# Mutations in a nanobody designed against RecX

The target was the regulatory protein RecX from Chloroflexota.

Target sequence: MAAAYAAAFLRFMQEITALTRQKRNPDRVNVFLDGEFAFGLAEISAARLRVGQSVSPDDIAVLQQEDTLEKAKQSAFRYISYRPRSIAEVERNLRGKSYDELVITQVVTRLQELQLLDDLSFTQFWVEQRETFKPRSALALRQELMQKGVARDIIDEALADVDETAVAHKAAAMRVNRWQHLPEDQFRKKMGGYLQRRGFNYAVIREITDELWENLSHDH

Starting nanobody, numbered sequentially along the chain: DVQLVESGGGLVQAGGSLRLSCAASGFTIGDSNMYWGRQAPGKGREWVSGITEGVGGTAYASSVKGRFTISRDNAKNTLYLQMNNLKPEDTALYYCAKGDIFEIDELYWGQGTQVTVSS

The predicted pose of the binder on its target:
């Protein structure tokens, strides 16, 4: 009885008949089982295999699980290479690609060990880049960073020294040339609406628009 | 339709220089934040430099600061990247883009121009 079941179970073994490197992705190897293409593997995983080797369904499952983790790591490396990312951004990106939570946790942990994910460094980068390219109020920045999953104490420290009026001046400077020819009421409406969409409150908006209009009036 | 067409790539020896151009159509280049990115073989795309709409403030990745200069000519609707003191690690496909670098799926990218730096 046991020997017959073991013999029947072993009849589901397959043989590796080819291991061929992918042309487009030289770090990837195509695995052929019983003469037909079966699946791809990372080269490092395929290096442990040889043509003529027998593999069980369980062996195949382990190989595919290891390859899933490697694909997820490579996907995350590409995602963070463009710019720093928050931990939550990486998690959401991997979830959007249908990786399970155990895989995501392993990838995030590895990236933190490599010092490639750090919400403090991410927050410093975010604030600096926003002030250069898309100046926003401290309230708007806080909301953005909270949506990125950054802890409140990290956000509080990063925003403690923000000069709200200086940031509003930078924002206004990006658009003043578009509207400096308008009559006063139209200028105030356009600039005020723009600064409001950047998250500045009425008091800051009024201060900035009053100052800009006064300067434009003196130049006429 | 928005179009971005990069040019000026090529093969250059280490220490050399190249100037990349990005011809824009379908929008006014001075009204958008503009960027250069690059992608080395087998790697993810990397931000290189940006220039703000309006006044034209600039920023650079630390790996290229002091060697690369972003600029634009609003009259020609063209973005430039002057690359000096090129290194083999600068070898990549270089892209220009418009949009918000924090929303990579919302960036509008060109087709790219290849830069190859031989040692």
């Amino acid at each position: 009885m046991a020997a017959a079941y073991a013999a029947a179970f072993l009849r589901f073994m397959q043989e590796i008949t080819a291991l061929t490197r992918q042309k487009r992705n030289p770090d990837r190897v195509n695995v052929f089982l019983d003469g037909e293409f079966a699946f791809g593997l990372a080269e490092i995983s395929a290096a442990r295999l040889r043509v003529g080797q027998s593999v069980s369904p369980d062996d195949i499952a382990v190989l595919q699980q290891e390859d899933t983790l490697e694909k997820a790591k490579q996907s995350a490396f590409r995602y963070i290479s463009y710019r720093p990312r928050s931990i939550a951004e990486v998690e959401r990106n991997l979830r959007g690609k249908s990786y399970d939570e155990l895989v995501i946790t392993q990838v995030v942990t590895r990236l933190q060990e490599l010092q490639l994910l750090d919400d403090l460094s991410f927050t410093q980068f975010w604030v600096e880049q926003r002030e250069t390219f898309k100046p926003r109020s401290a309230l708007a920045l806080r909301q953005e960073l909270m949506q990125k999953g950054v802890a409140r104490d990290i956000i509080d420290e990063a925003l403690a020294d923000v000069d709200e009026t200086a940031v509003a001046h930078k924002a206004a400077a990006m658009r003043v040339n578009r509207w400096q020819h308008l009559p006063e009421d139209q200028f105030r409406k356009k600039m005020g609406g723009y600064l409001q969409r950047r998250g500045f409150n009425y008091a800051v908006i009024r201060e900035i628009t009053d100052e800009l209009w006064e300067n434009l009036s003196h130049d006429h | 339709d928005v179009q971005l067409v990069e040019s000026g790539g090529g093969l250059v020896q280490a220490g050399g220089s190249l100037r990349l151009s990005c011809a824009a159509s379908g929008f006014t280049i001075g009204d958008s934040n503009m960027y250069w990115g690059r992608q080395a073989p087998g790697k993810g795309r990397e931000w290189v430099s940006g220039i703000t709409e309006g006044v034209g403030g600039t920023a650079y990745a630390s790996s290229v600061k002091g060697r690369f200069t972003i600029s634009r000519d609003n009259a020609k609707n063209t973005l430039y990247l002057q690359m000096n003191n090129l290194k083999p690690e600068d070898t990549a496909l270089y892209y220009c883009a418009k949009g918000d670098i924090f929303e990579i799926d919302e960036l509008y990218w060109g087709q790219g121009t290849q830069v190859t730096v031989s040692s």

Every structure and outcome that follows was predicted by computation, and none was measured in an experiment.

## Round 1: Asn33 to Ile

The starting nanobody was our first template, meaning the best design so far. Its Asn33, in CDR1, lay against the target's Phe133 and hydrogen-bonded to that residue's backbone. The predicted verdict on mutating it to Ile was essentially unchanged binding.

The variant could not be placed reliably on RecX, so no contacts explained why losing the amide was tolerated.

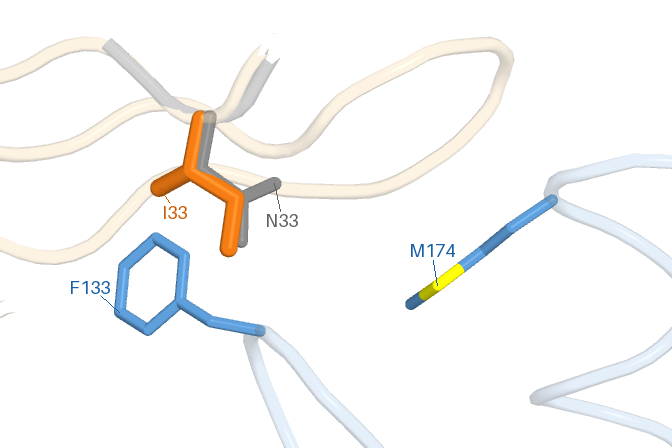
Asn33 to Ile beside target Phe133 and Met174, with the old side chain in gray, the new one in orange and target residues in blue. Here and below, any dashes link polar atoms that lie close in one sampled model; some don't hold up in repeat predictions, and the text doesn't count them.

## Round 2: Asn33 to Asp, Tyr35 to Phe and Leu107 to Tyr

The binder's Asn33 and Tyr35, both in CDR1, touched target Phe133, while Leu107 in CDR3 met target Tyr82. With these mutated to Asp, Phe and Tyr, the nanobody was expected to bind less strongly than the template.

No dependable structure emerged. The new charge, the hydroxyl lost at 35 or the bulk added at 107 could each have contributed.

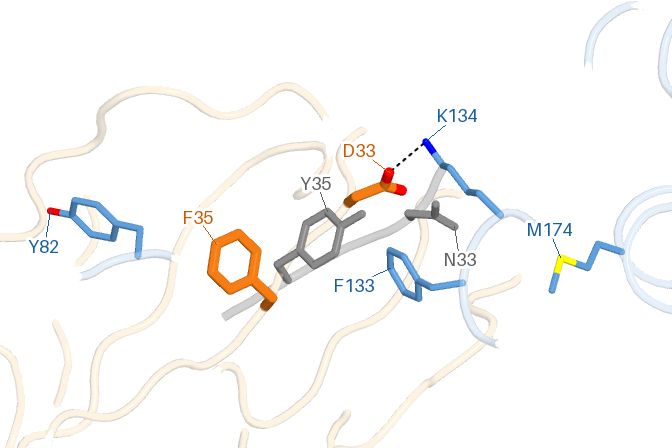
Asn33 to Asp and Tyr35 to Phe, with target Tyr82, Phe133, Lys134 and Met174.

## Round 3: Asp31 to Gln, Ala59 to Ser and Asp100 to Arg

Asp31 in CDR1 formed a salt bridge with target Arg178, Ala59 in CDR2 touched target Phe133, and Asp100 in CDR3 paired with target Arg130 and Lys134. With Gln, Ser and Arg in their places, predicted binding deteriorated.

The binding geometry was uncertain. Removing two acids that faced basic residues, and making one positive, was a plausible cause, though no mutation was isolated.

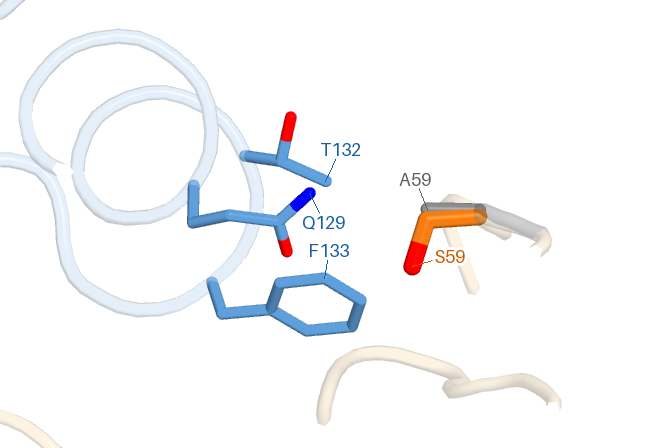
Ala59 to Ser, overlaid on the template's pose, with target Gln129, Thr132 and Phe133.

## Round 4: Leu107 to Phe

Here Leu107, the CDR3 residue resting against target Tyr82, changed alone. The Phe variant underperformed the template in predicted binding.

Its contacts could not be assigned with confidence, but a rigid aromatic ring may have been too bulky for this spot.

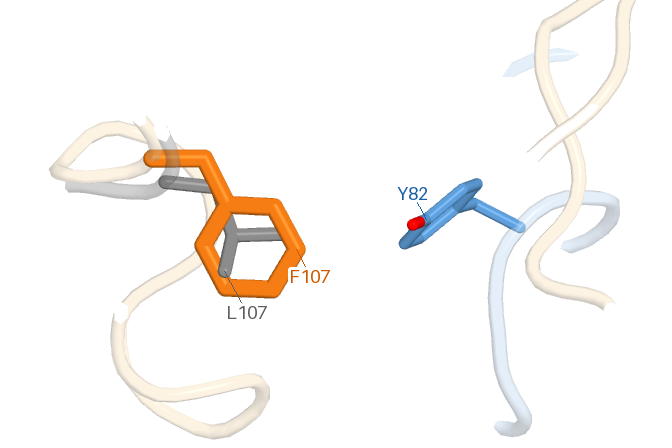
Leu107 to Phe beside target Tyr82.

## Round 5: Ile104 to Glu

Ile104, also in CDR3, made a nonpolar contact with target Tyr82. As for putting Glu there, the nanobody was predicted to bind far more tightly, and this variant became the template.

Glu104 kept the tyrosine contact and added a salt bridge to target Arg85, although binder Phe102 lost a backbone hydrogen bond to target Arg83. Glutamate probably suited the site because its methylene groups could lie against the ring while its charged tip reached the arginine.

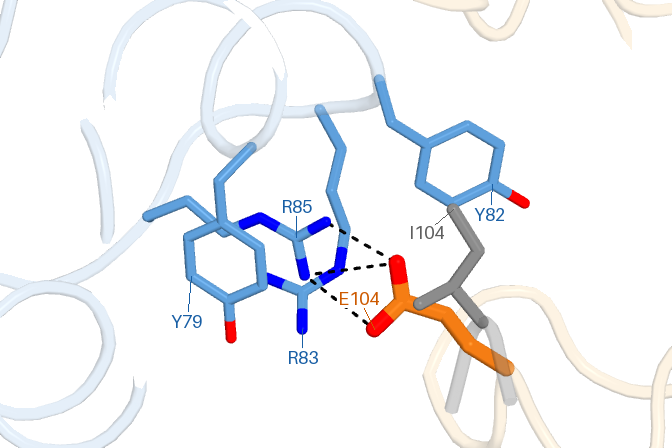
Ile104 to Glu among target Tyr79, Tyr82, Arg83 and Arg85.

## Round 6: Phe102 to Gly

Phe102 in CDR3 nestled among the target's Arg83, Phe125, Trp126, Gln129 and Arg130. Mutation to Gly removed its whole side chain. The computed verdict was improved binding, and Gly102 joined Glu104 in the template.

The ring's contacts disappeared, but the backbone hydrogen bond to target Arg83 returned. Glycine's flexibility may have let the loop settle more comfortably, even though binder Glu103 now came close to a like charge, target Glu144.

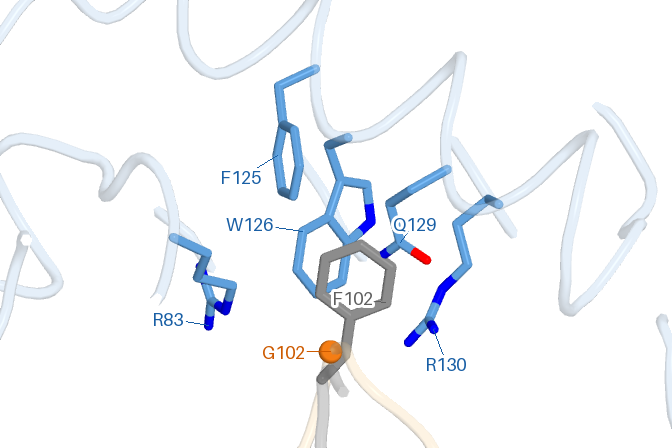
Phe102 to Gly with target Arg83, Phe125, Trp126, Gln129 and Arg130.

## Round 7: Asp100 to Leu

Asp100 in CDR3 held salt bridges to target Arg130 and Lys134. With Leu, similar in shape but uncharged, the nanobody was expected to bind far less strongly.

Leu100 touched target Phe133 and Lys134 but could make neither bridge. Binder Glu103 picked up the lysine, while Gly102 lost its hydrogen bond and Ile101 shifted from target Tyr82 to Arg83. Nonpolar contact was apparently a poor substitute for an acid between two basic residues.

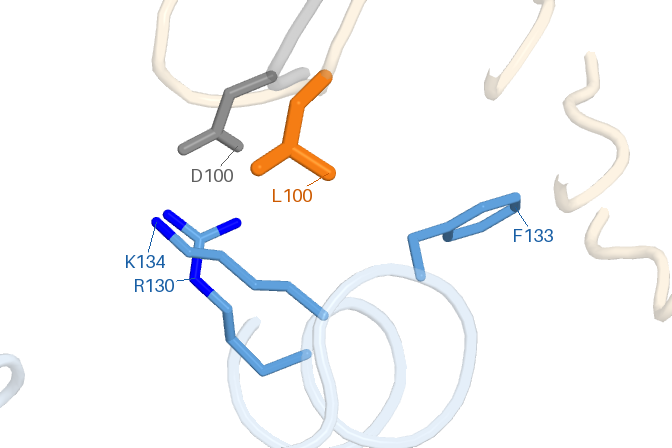
Asp100 to Leu with target Arg130, Phe133 and Lys134.

## Round 8: Glu53 to Asp

Glu53 in CDR2 lay along target Met174 and Arg175, forming salt bridges with Arg175 and Arg178 on that helix. When it was shortened to Asp, modelled binding deteriorated sharply against the template.

Asp53 retained only the Arg175 bridge. Binder Val55 also left target Ala173, and Gly102 lost its hydrogen bond. Since the charge was the same, the likely problem was reach.

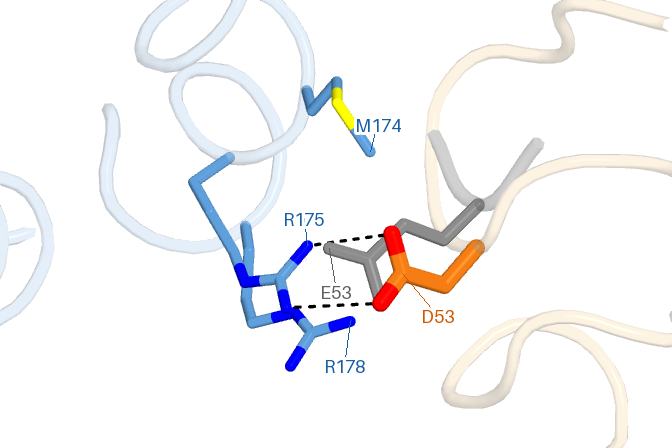
Glu53 to Asp facing target Met174, Arg175 and Arg178.

## Round 9: Glu53 to Trp

The same Glu53, bridging target Arg175 and Arg178, next became a large aromatic residue. The Trp variant's predicted binding fell far short of the template's.

There was no trustworthy pose to inspect, but tryptophan could not have formed either salt bridge and may have crowded the helix.

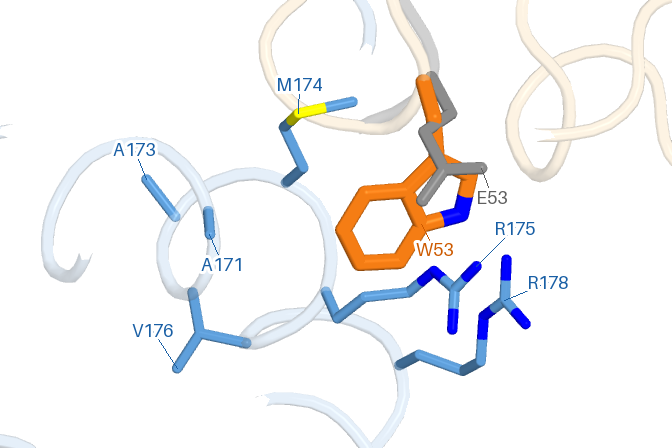
Glu53 to Trp, overlaid on the template's pose, with target residues including Met174, Arg175 and Arg178.

## Round 10: Gly54 to Ile

Next door in CDR2, Gly54 only grazed target Met174. With Ile there, the prediction was much looser binding.

The complex could not be modelled with confidence. A branched side chain may have lacked room, or the loop may have needed a backbone shape that glycine adopts most easily.

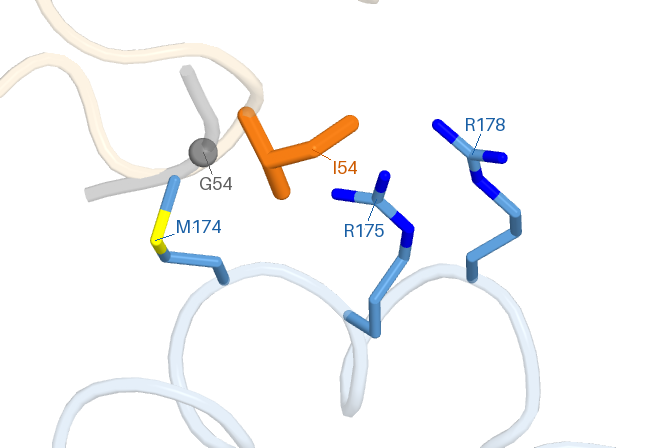
Gly54 to Ile near target Met174, Arg175 and Arg178.

## Round 11: Gly54 to Asp

Mutating Gly54 to Asp instead put an acid where the binder had scarcely met target Met174. The predicted verdict was greatly reduced binding.

Asp54 contacted that methionine and gained a salt bridge to target Arg178. However, binder Asp31 lost its backbone hydrogen bond and close packing with Arg178, and Glu53 no longer lay against target Arg175. The new bridge seemingly came at its neighbours' expense, and both substitutions suggested that this position had little tolerance for a side chain.

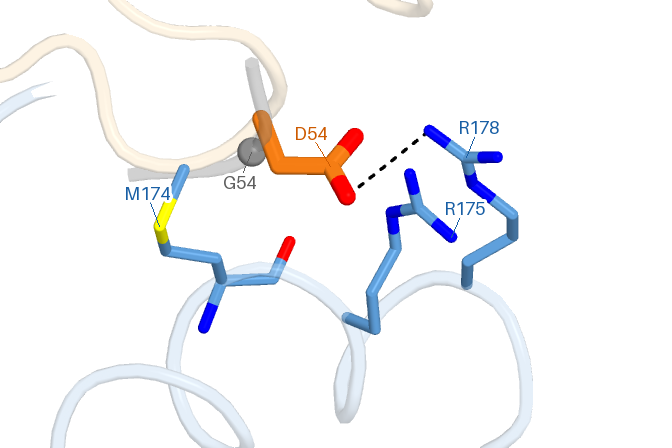
Gly54 to Asp near target Met174, Arg175 and Arg178.

## Round 12: Leu107 to Val

In this template, Leu107 of CDR3 merely brushed target Tyr82. With that residue trimmed to Val, the nanobody was expected to bind about as strongly, and the template kept Leu.

Val107 made no lasting contact. Binder Tyr35 moved from target Phe133 to hydrogen-bond with Tyr82, while Asp100 lost its bridge to target Lys134 and Gly102 its hydrogen bond. Gains and losses may have roughly cancelled.

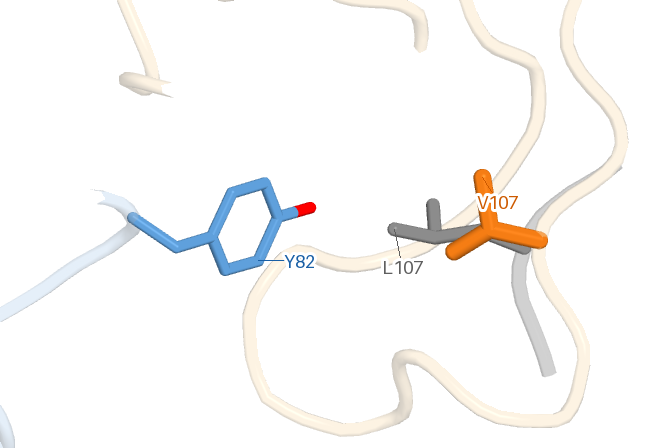
Leu107 to Val beside target Tyr82.

## Round 13: Glu53 to His

This mutation exchanged Glu53, the CDR2 partner of target Arg175 and Arg178, for a polar ring. With His, computed binding deteriorated steeply.

No reliable pose was found. Histidine, being mostly neutral, presumably could not replace the salt bridges. Together with Asp and Trp, it pointed to a need for both negative charge and length.

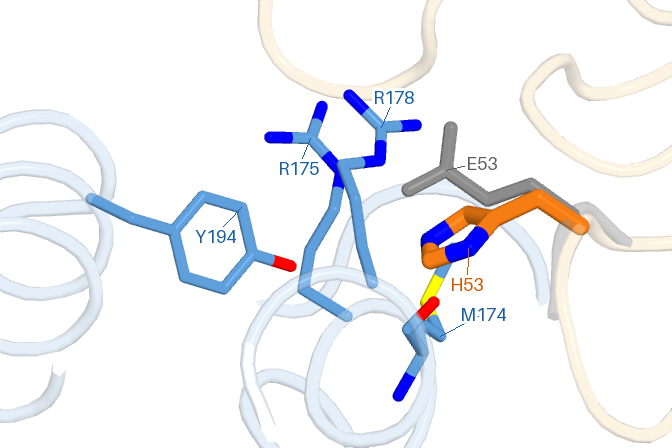
Glu53 to His, overlaid on the template's pose, with target Met174, Arg175, Arg178 and Tyr194.

## Round 14: Thr52 to Asn, Glu104 to Pro and Leu107 to Thr

Thr52 in CDR2 rested against target Thr132 and Phe133. In CDR3, Glu104 touched target Tyr82 and by now bridged both Arg83 and Arg85, while Leu107 just skimmed that tyrosine. The variant carrying Asn, Pro and Thr outperformed the template in predicted binding, and all three mutations were carried forward.

Asn52 hydrogen-bonded to the backbone of target Thr132 and contacted Phe133 and Met174. Neither Pro104 nor Thr107 held a steady contact, binder Asp31 lost its salt bridge, and Gly102 lost its hydrogen bond. The new bond at 52, or a loop stiffened by proline, might have outweighed those losses, but the effects could not be separated.

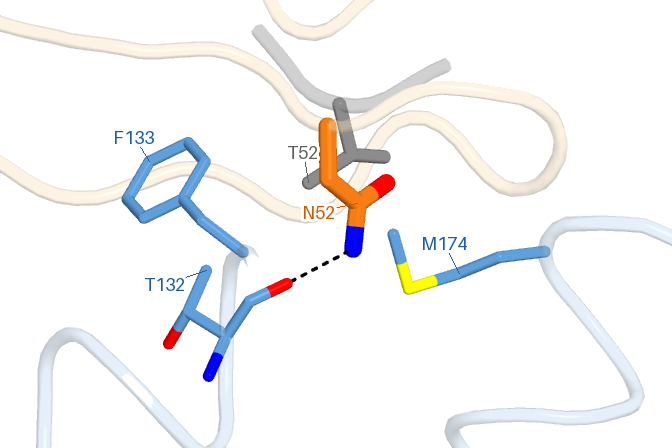
Thr52 to Asn with target Thr132, Phe133 and Met174.

## Round 15: Glu53 to Asp

In the new template, Glu53 sat beside Asn52 and still reached target Met174, Arg175 and Arg178. As for Asp in this setting, the nanobody was predicted to bind more loosely.

Again only the Arg175 bridge survived at this position. Binder Asp31 regained its bridge to target Arg178, but apparently that did not make up for the shorter side chain.

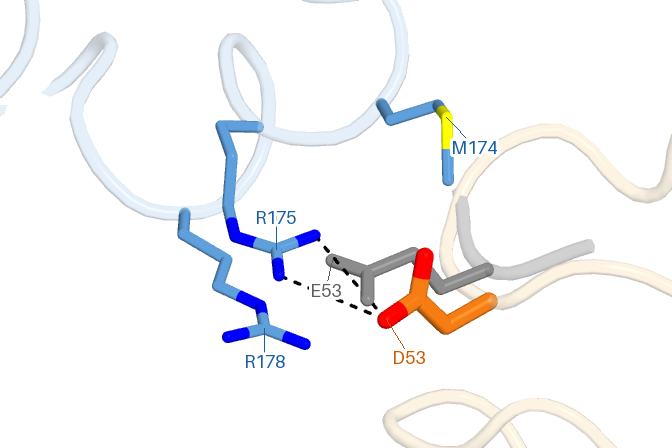
Glu53 to Asp with target Met174, Arg175 and Arg178.

## Round 16: Val55 to Gly, Gly102 to Phe and Glu106 to Lys

Val55 in CDR2 touched target Ala173. In CDR3, Gly102 lightly met target Arg83, Trp126 and Arg130, and Glu106 had no consistent partner. The computed verdict on the three mutations was roughly unchanged binding, so the template stood.

Phe102 made a backbone hydrogen bond to target Arg83 and settled against it and against Phe125, Trp126, Gln129 and Phe133. Gly55 and Lys106 made no stable contact, and binder Trp47 and Ile101 lost their packing with target Tyr82. The ring's gains may have been offset elsewhere.

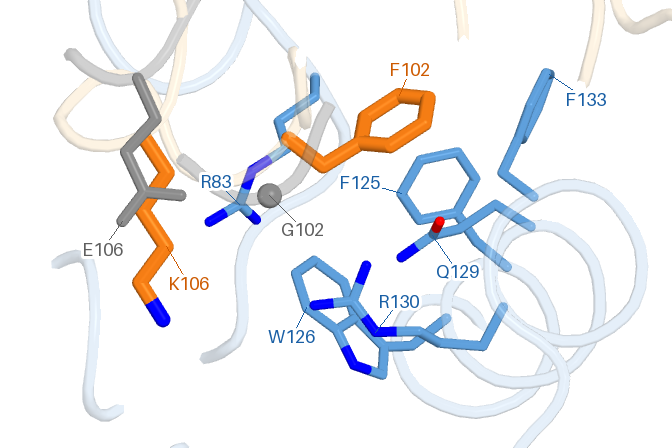
Gly102 to Phe and Glu106 to Lys, with target Arg83, Phe125, Trp126, Gln129, Arg130 and Phe133.

## Round 17: Thr107 to Leu

Thr107 in CDR3, which had no persistent contact with RecX, reverted to Leu. This variant's predicted binding paralleled the template's, and Thr stayed.

Leu107 reached target Tyr82, and the binder recovered its Asp31 salt bridge and Gly102 hydrogen bond, while Trp47 left target Gln129. These contacts did not explain the tie, but the result suggested that Thr107 had contributed little in round 14.

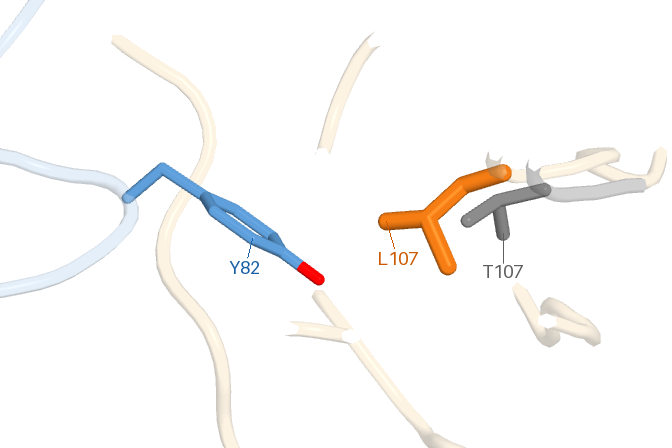
Thr107 to Leu beside target Tyr82.

## Thr52 to Asn, Phe102 to Gly, Ile104 to Pro and Leu107 to Thr together

The best design overall came from round 14. It had a confidently modelled interface and was predicted to bind far better than the starting nanobody.

Final sequence: DVQLVESGGGLVQAGGSLRLSCAASGFTIGDSNMYWGRQAPGKGREWVSGINEGVGGTAYASSVKGRFTISRDNAKNTLYLQMNNLKPEDTALYYCAKGDIGEPDETYWGQGTQVTVSS

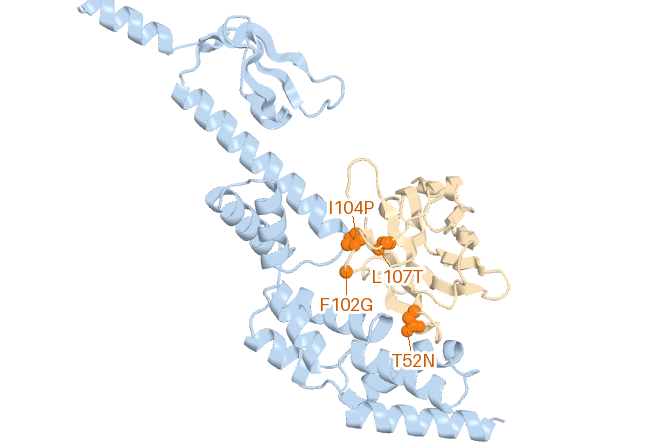
The whole final complex, with RecX in pale blue, the nanobody in pale orange and the side chains that differ from the start as orange spheres.

So what did RecX want from a binder? The predictions most clearly favored acids that could reach pairs of basic residues: Glu53 for target Arg175 and Arg178, and Asp100 for target Arg130 and Lys134. Around target Phe133, the best design used the amides of Asn33 and Asn52 to bond to the target's backbone, although Ile was tolerated at 33. Its framework residues Arg45, Trp47 and Trp109, with Ile101 of CDR3, surrounded target Tyr82, but none of these was varied.

In the binder's loops, the predictions favored Gly at 54 and, less decisively, at 102. Position 104 did much better with Glu than with Ile, and accepted Pro alongside other mutations, while 107 took Leu, Val or Thr. The changes to avoid, by these predictions, were shortening or neutralizing Glu53, removing the charge of Asp100, adding a side chain at 54 and placing an aromatic ring at 107.